Side-chain chemistry of a minibinder against a Bacteroidota response regulator

The starting design was a 63-residue minibinder that laid two helices against a DNA-binding response regulator from Bacteroidota. All structures and binding outcomes described here were predicted by computer, not measured.

Target sequence, possibly one domain of the protein: MNEVPAKNILIVEDDDIMLKVVERILKREGYGVEIARDGKEALQKVQDNKYALIITDLMMPYANGFEIISKVNGNAEKRTPVIILSSLGNEDSIMEGFKMGADDFLRKPVMVGELVIRVKRLIDQNK

Starting binder sequence: SSERLSARDRERLAEYAEYQKENYEEQREYQRNNLGLSESEEESLEREFRDFVEDLEELLREQ

Co-folded model of the target and the binder:
């Protein structure tokens, strides 16, 4: 049997520690991980590549997570599920992200089990 | 071994590991009430928590 390619996840976050933590968790689970530190880099990567899942902060300078959600939802060929990564107190922004088509959210600081279970459920759902 | 953490990064990771331990029970109750966890998912969450915290603490000791 041929080896199945690793499912690649894009993480969009400018906080170095949150990036390291999320990347470490996901790689431990066998996923490939790519990183974008701002929305402009993320939009370029989404344009150039297909991901199994995108995890994105909404509140970044310049291009923000709403633009990423909008870009992914505008692609009629294959939608990529999106998890919003959110700080406490951002309920209105989370609701707006869902209206734009986000699939789930995670609150910072991320709990390891919640990240893993939500990622697995979304990736399995979109096979 | 080419990846060394700064003193600030080590401190933040240690705080994150402590946050995991201090908040595990409350987060498990939240997940139980909101995610409809199966017994196998509950066992998996327990194992993932333990293994990840041990992994982080080992990383910090190696620095």
């Amino acid at each position: 049997m041929n080896e199945v390619p690793a499912k690649n996840i894009l993480i969009v976050e400018d906080d170095d520690i949150m990036l390291k933590v999320v990347e470490r968790i996901l790689k431990r689970e066998g996923y490939g991980v790519e990183i974008a530190r701002d929305g402009k880099e993320a939009l370029q990567k989404v344009q150039d590549n297909k991901y199994a899942l995108i995890i994105t902060d909404l509140m970044m300078p310049y291009a923000n997570g709403f633009e990423i959600i909008s870009k992914v939802n505008g692609n009629a060929e294959k939608r990529t599920p999106v998890i919003i990564l959110s700080s406490l107190g951002n309920e209105d922004s989370i609701m707006e992200g869902f209206k734009m088509g986000a699939d789930d959210f995670l609150r910072k600081p991320v709990m390891v089990g919640e990240l893993v279970i939500r990622v697995k459920r979304l990736i399995d759902q979109n096979k | 071994s080419s990846e060394r953490l700064s003193a600030r990064d080590r401190e933040r990771l240690a705080e994150y590991a402590e946050y995991q331990k201090e908040n595990y029970e409350e987060q498990r109750e939240y997940q139980r009430n909101n995610l409809g966890l199966s017994e196998s998912e509950e066992e998996s969450l327990e194992r993932e928590f333990r293994d990840f915290v041990e992994d982080l603490e080992e990383l910090l000791r190696e620095q």

Target residues are labelled as such throughout, and all others belong to the binder. On helix 1, D9, R12 and L13 gathered around target I17, with R12 also forming a salt bridge to target D15. Y16 and Q20 hydrogen-bonded to the backbone of the target's V110–V112 stretch. On helix 2, F52 rested against target I25 and V112, while E41, E48 and D55 paired with target R121, R28 and R24, respectively.

1. The first mutation was Q31M. Judged against the starting design, the variant's predicted hold on the target was far firmer. Glutamine on helix 1 had only grazed target G113 and E114, whereas methionine packed against both and reached target I117. Glycine leaves room on a helix surface, and a flexible nonpolar chain probably filled it better than an amide. This variant became the baseline, the design on which further mutations were made.

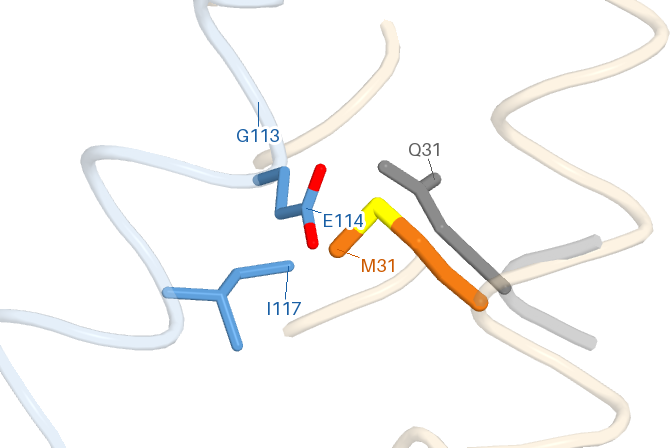
Q31M beside target G113, E114 and I117, with the old side chain gray, the new one orange and target residues blue. Dashes in these pictures mark polar contacts in a single prediction; the description keeps to bonds found in a majority of the models.

2. With E3M, R12V, Y30W and F49Y, the design ranked far below the baseline in predicted binding. It could not be placed reliably on the target. E3 and R12 had formed salt bridges to target R24 and D15, while Y30 and F49 had made little contact. Losing both charges may have mattered, but the four effects could not be separated.

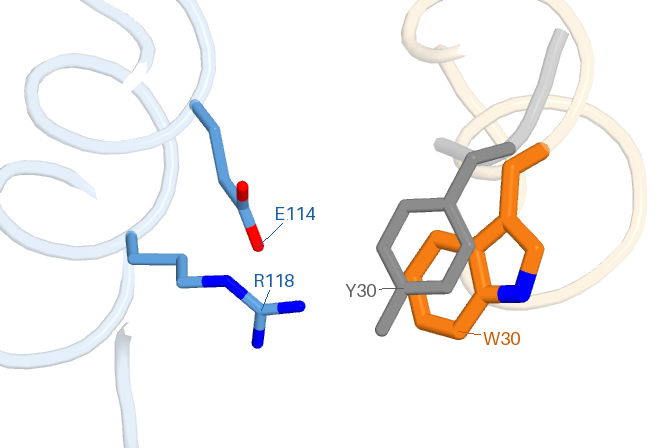
Y30W near target E114 and R118.

3. Here L56F was examined. Modelled binding was diminished by it. Leucine on helix 2 had no persistent contact, while phenylalanine reached target V21 and R24. The added packing did not explain the decline, but it showed that touching more of the target need not improve a design.

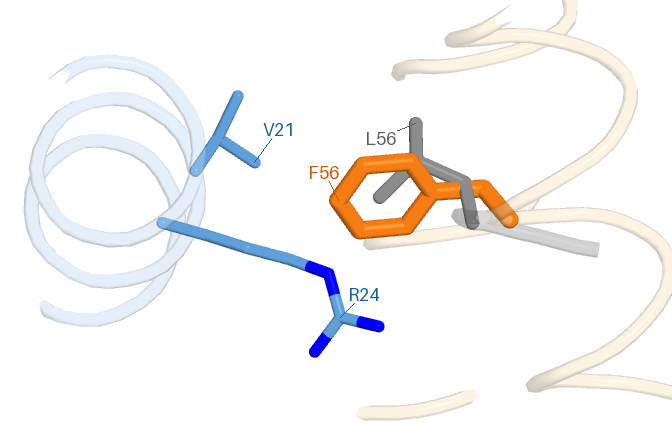
L56F alongside target V21 and R24.

4. The D9E and Y19H double mutant was expected to bind more avidly than the baseline. Position 9 stayed against target I17, and the smaller ring at 19 kept target P109 but gave up target M111. Elsewhere, E3 gained a salt bridge to target K20, and F52 reached target R24. These indirect gains may have helped, though neither mutation could be credited alone. Both were carried forward.

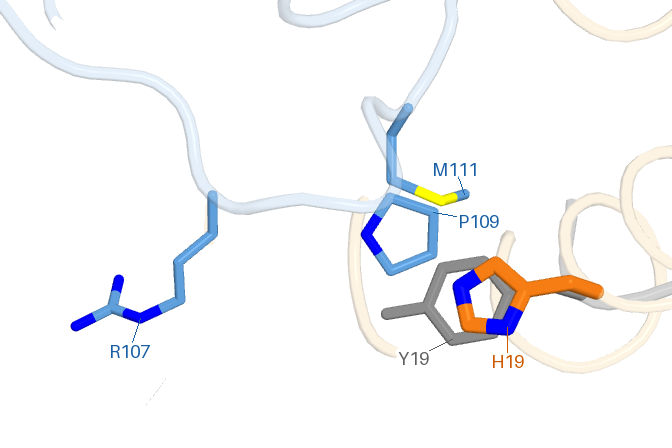
Y19H with target R107, P109 and M111.

5. Following E3Q, E9D, Y16E and L45I, predicted binding was greatly reduced. Positions 9 and 45 kept their partners, but Q3 lost the salt bridges to target K20 and R24. E16 still touched target V21, yet lost target P109 and the hydrogen bond to target V110. A carboxylate is costly to strip of water and probably suited this nonpolar patch poorly.

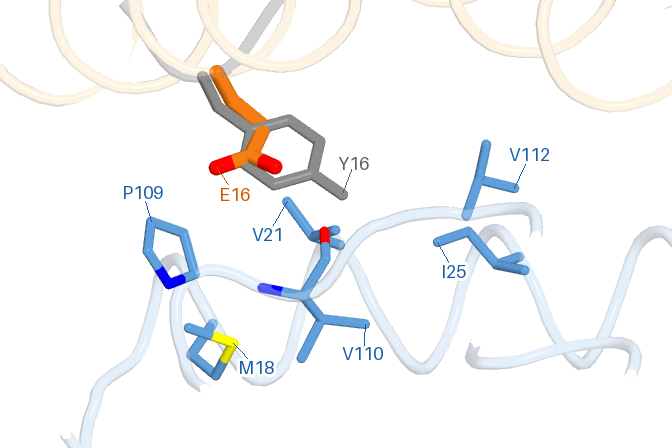
Y16E among target V21, P109, V110 and their neighbours.

6. The Y16W and F52W pair was predicted to leave the binder much less able to bind. W16 preserved tyrosine's contacts, including the backbone hydrogen bond. W52 left target V21, R24 and R28 for target G113, V116 and E29, and Q27 lost a hydrogen bond to target E114. The larger rings may have shifted how the helices sat, and the pair was dropped.

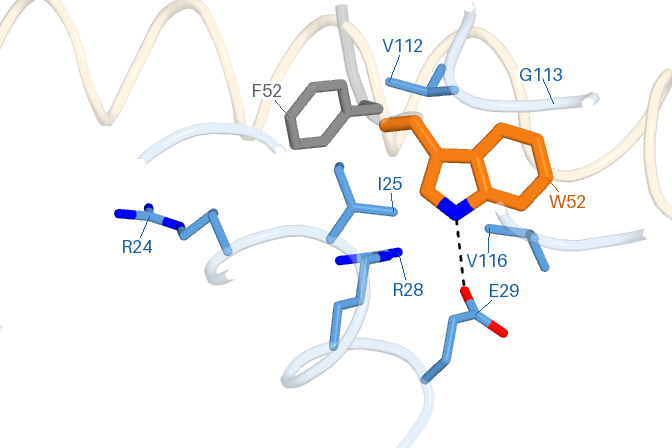
F52W amid target I25, E29, V112 and V116.

7. This round combined H19L, M31L, L45A and F52I. Against the baseline, the variant's computed hold was far looser. L19 scarcely reached target P109, L31 lost target I117, and A45 only brushed target G113 and I117. I52 kept target I25, R28 and V112 but lost target V21 and R24. Thinner packing at several sites at once was a plausible cause.

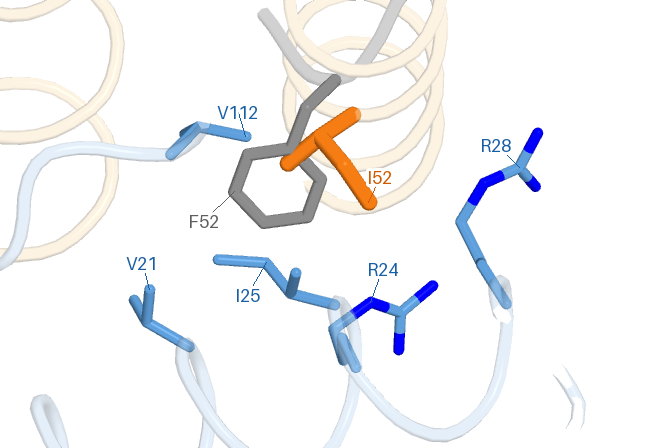
F52I facing target V21, R24, I25, R28 and V112.

8. With D55F, the design fell far below the baseline as a predicted binder. Aspartate on helix 2 had formed salt bridges with target R24 and R28, which a neutral ring cannot do. No dependable bound arrangement emerged for the variant. Because the mutation came alone, it suggested that negative charge beside these arginines was important.

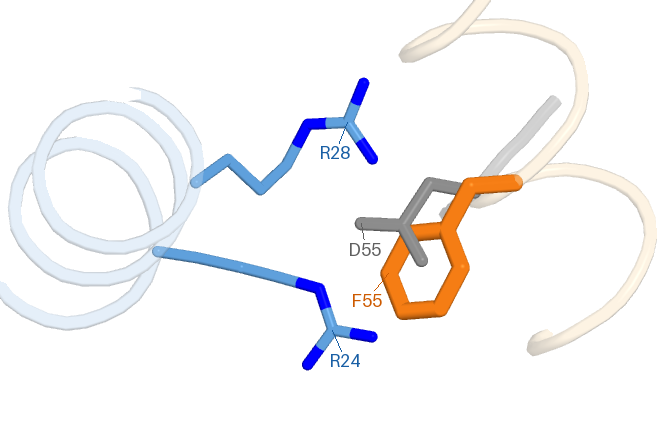
D55F, overlaid on the earlier design's pose, by target R24 and R28.

9. Here R12H and L13Q were examined together. Predicted binding was sharply diminished, and the binder's position became uncertain. R12 had paired with target D15, L13 had touched target K20, and both had covered target I17. Histidine is shorter than arginine and mostly neutral, and glutamine is polar, so both the salt bridge and the nonpolar cover probably suffered.

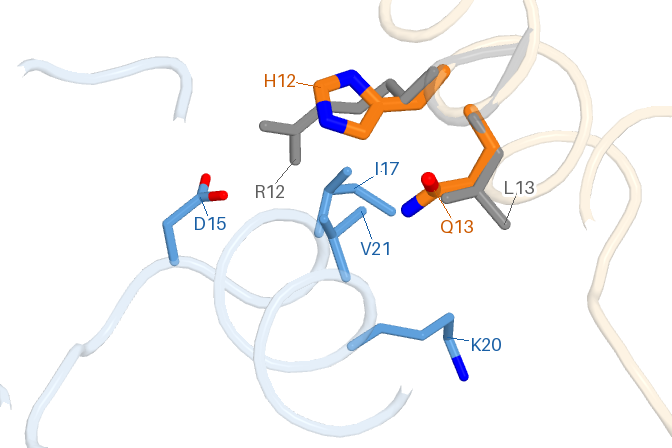
R12H and L13Q, overlaid on the earlier design's pose, near target D15, I17, K20 and V21.

10. The L35M, L45R, E48T and F52I mutant was expected to bind more tightly than the baseline. M35 added packing against target I117, which position 45 and M31 both lost. T48 kept target V116 while removing a negative charge close to target E29, which now paired with R47. I52 held target R24, I25 and V112, a smaller patch than phenylalanine had covered. Relief of repulsion was a reasonable but unisolated explanation. All four entered the baseline, including F52I, which had been part of a losing set in round 7.

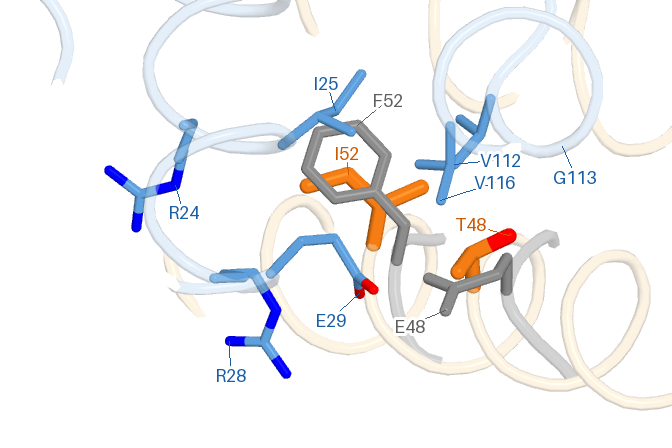
F52I and E48T opposite target R24, I25, E29, V112 and V116.

11. Following R8K and L56I, modelled binding was essentially unaltered. Lysine did not maintain arginine's salt bridge to target D16, and position 56 lost only a glancing contact with target R24. That bridge apparently contributed little, as is common for ion pairs exposed to water. The baseline stayed as it was.

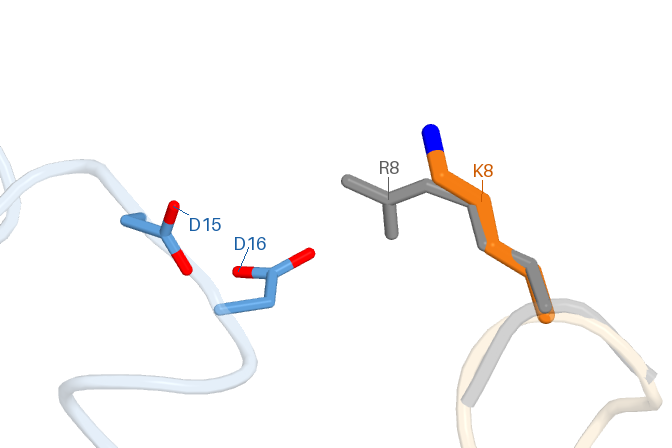
R8K near target D15 and D16.

12. Together, Q20N and L37E were predicted to leave the binder far less able to bind, with no trustworthy placement. Q20 had hydrogen-bonded to the backbone of target V110 and V112, and asparagine, one carbon shorter, may not have reached. In the binder's connecting loop, L37E put a charge where leucine had covered target I117. Either could have been responsible.

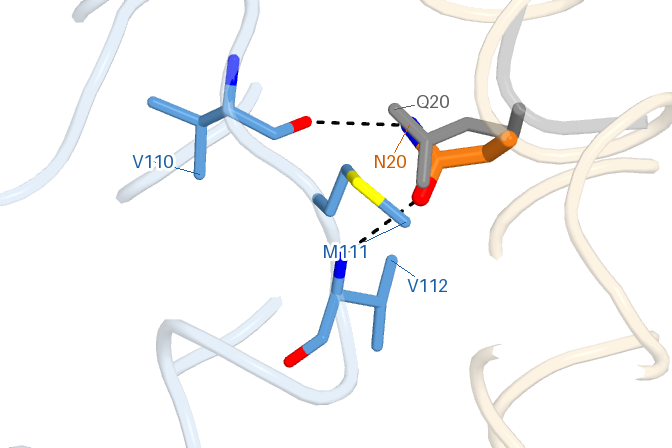
Q20N beside target V110, M111 and V112.

13. Next came Y16I, N23V, G36E and R47Y. The variant's modelled grip was much looser than the baseline's. I16 retained only target V21, losing the backbone hydrogen bond. V23 hardly met target M111, and Y47 gave up the salt bridge to target E29. New contacts, including a backbone hydrogen bond between E36 and target R121, evidently did not compensate.

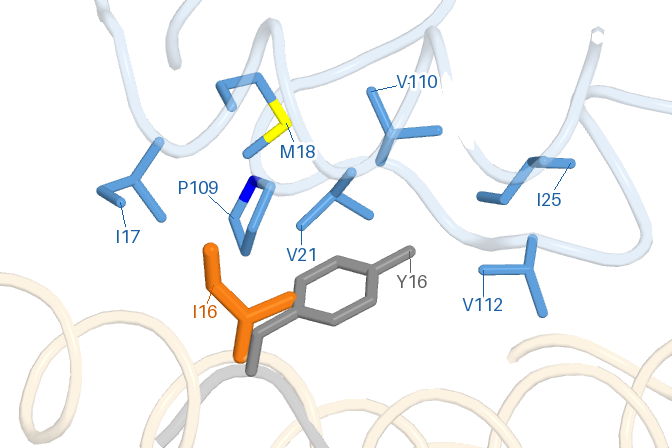
Y16I among target V21, P109, V110 and V112.

14. With E9K, the design ranked far below the baseline in expected binding, and its bound position was unresolved. Glutamate had lain against target I17 and close to the like charge of target D16, so a positive residue might have seemed favorable. The old contacts did not explain this result.

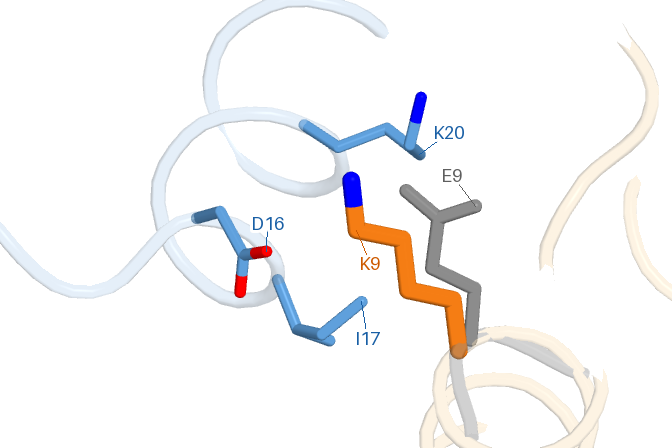
E9K, overlaid on the earlier design's pose, beside target D16, I17 and K20.

15. Here R12N, R47H, T48I and L59M were examined. Computed binding was diminished by the set. I48 added contact with target V112, and M59 settled against target R24, but N12 and H47 lost the salt bridges to target D15 and E29. The extra nonpolar contact seemed a poor exchange for those charge pairs.

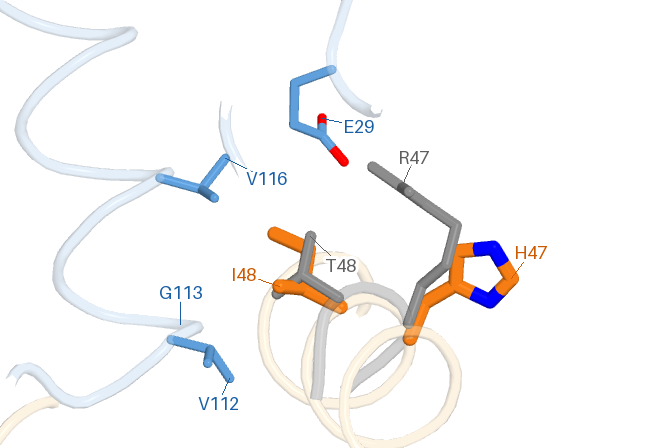
T48I and R47H with target E29, V112, G113 and V116.

16. The Y16F and Q20M mutant was expected to bind less avidly than the baseline. F16 lay against target I17 and V21, and M20 against target V112, but the hydrogen bonds to the backbone of target V110 and V112 were gone. Both replacements roughly preserved size, which pointed to the missing hydroxyl and amide without distinguishing between them.

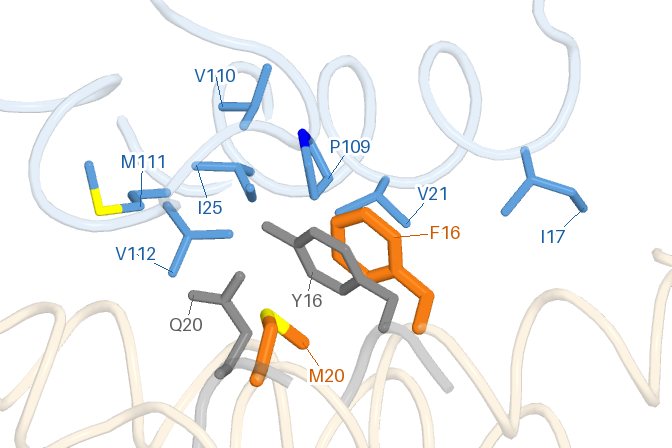
Y16F and Q20M near target I17, V21, V110 and V112.

17. Following R8F, L37A, F49H and D51E, predicted binding was greatly reduced. E51 gained a salt bridge to target R28, but those from positions 8 and 47 to target D16 and E29 disappeared. Position 49 remained marginal, and A37 barely reached target I117. Since the bridge at 8 had seemed dispensable in round 11, the losses at 37 and 47 were likelier contributors.

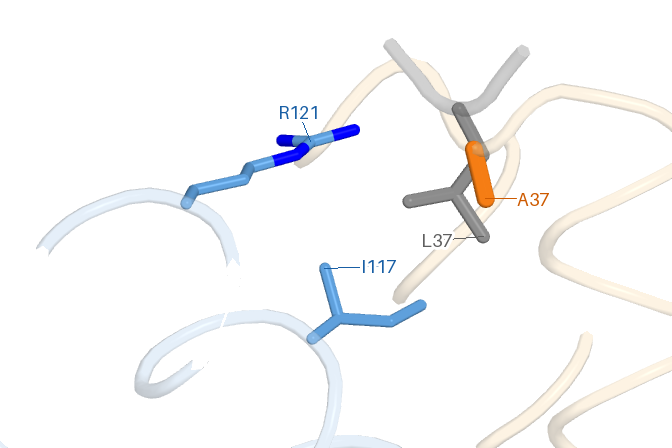
L37A next to target I117 and R121.

18. I52M was predicted to leave the binder much less able to bind, and no reliable complex emerged. Isoleucine had nestled among target R24, I25 and V112. Methionine is also nonpolar but is unbranched and more flexible, so this site probably depended on shape as well as hydrophobicity.

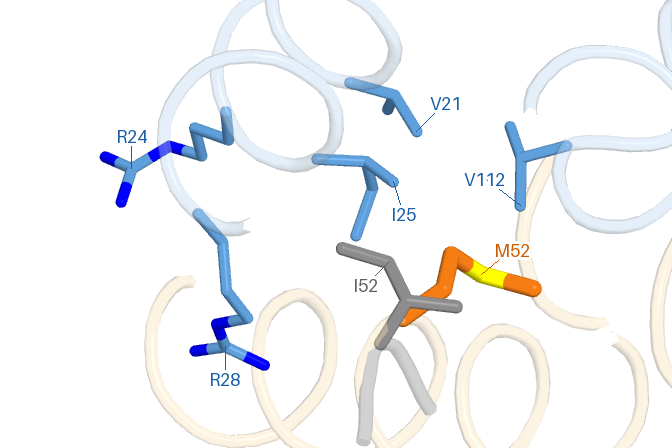
I52M with target V21, R24, I25, R28 and V112.

The best design was the baseline from round 10, carrying D9E, Y19H, Q31M, L35M, L45R, E48T and F52I. It was predicted to bind far better than the starting design, with a confidently modelled interface.

Final binder sequence: SSERLSARERERLAEYAEHQKENYEEQREYMRNNMGLSESEEESRERTFRDIVEDLEELLREQ

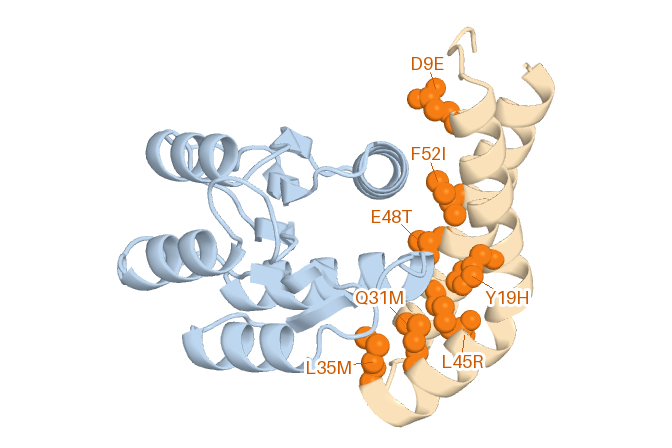
The final complex, with the target pale blue, the binder pale orange and side chains that differ from the start as orange spheres.

Overall, the predictions favored nonpolar packing combined with well-placed polar groups. At the centre, they favored Y16 and Q20, which both packed against the target's P109–V112 stretch and hydrogen-bonded to its backbone. Methionine at 31, over target G113 and E114, gave the only isolated gain, and the best design covered nearby target I117 with M35 and L37. Position 52 accommodated phenylalanine or isoleucine against target I25 and V112.

Around this core, the predictions favored aspartate at 55 facing target R24 and, on evidence from combined mutations, arginines at 12 and 47 facing target D15 and E29, leucine at 13 and neutral threonine at 48. They argued most directly against lysine at 9, methionine at 52 and phenylalanine at 55 or 56. Less directly, they argued against removing the hydrogen-bonding groups at 16 and 20, or making position 37 small or charged.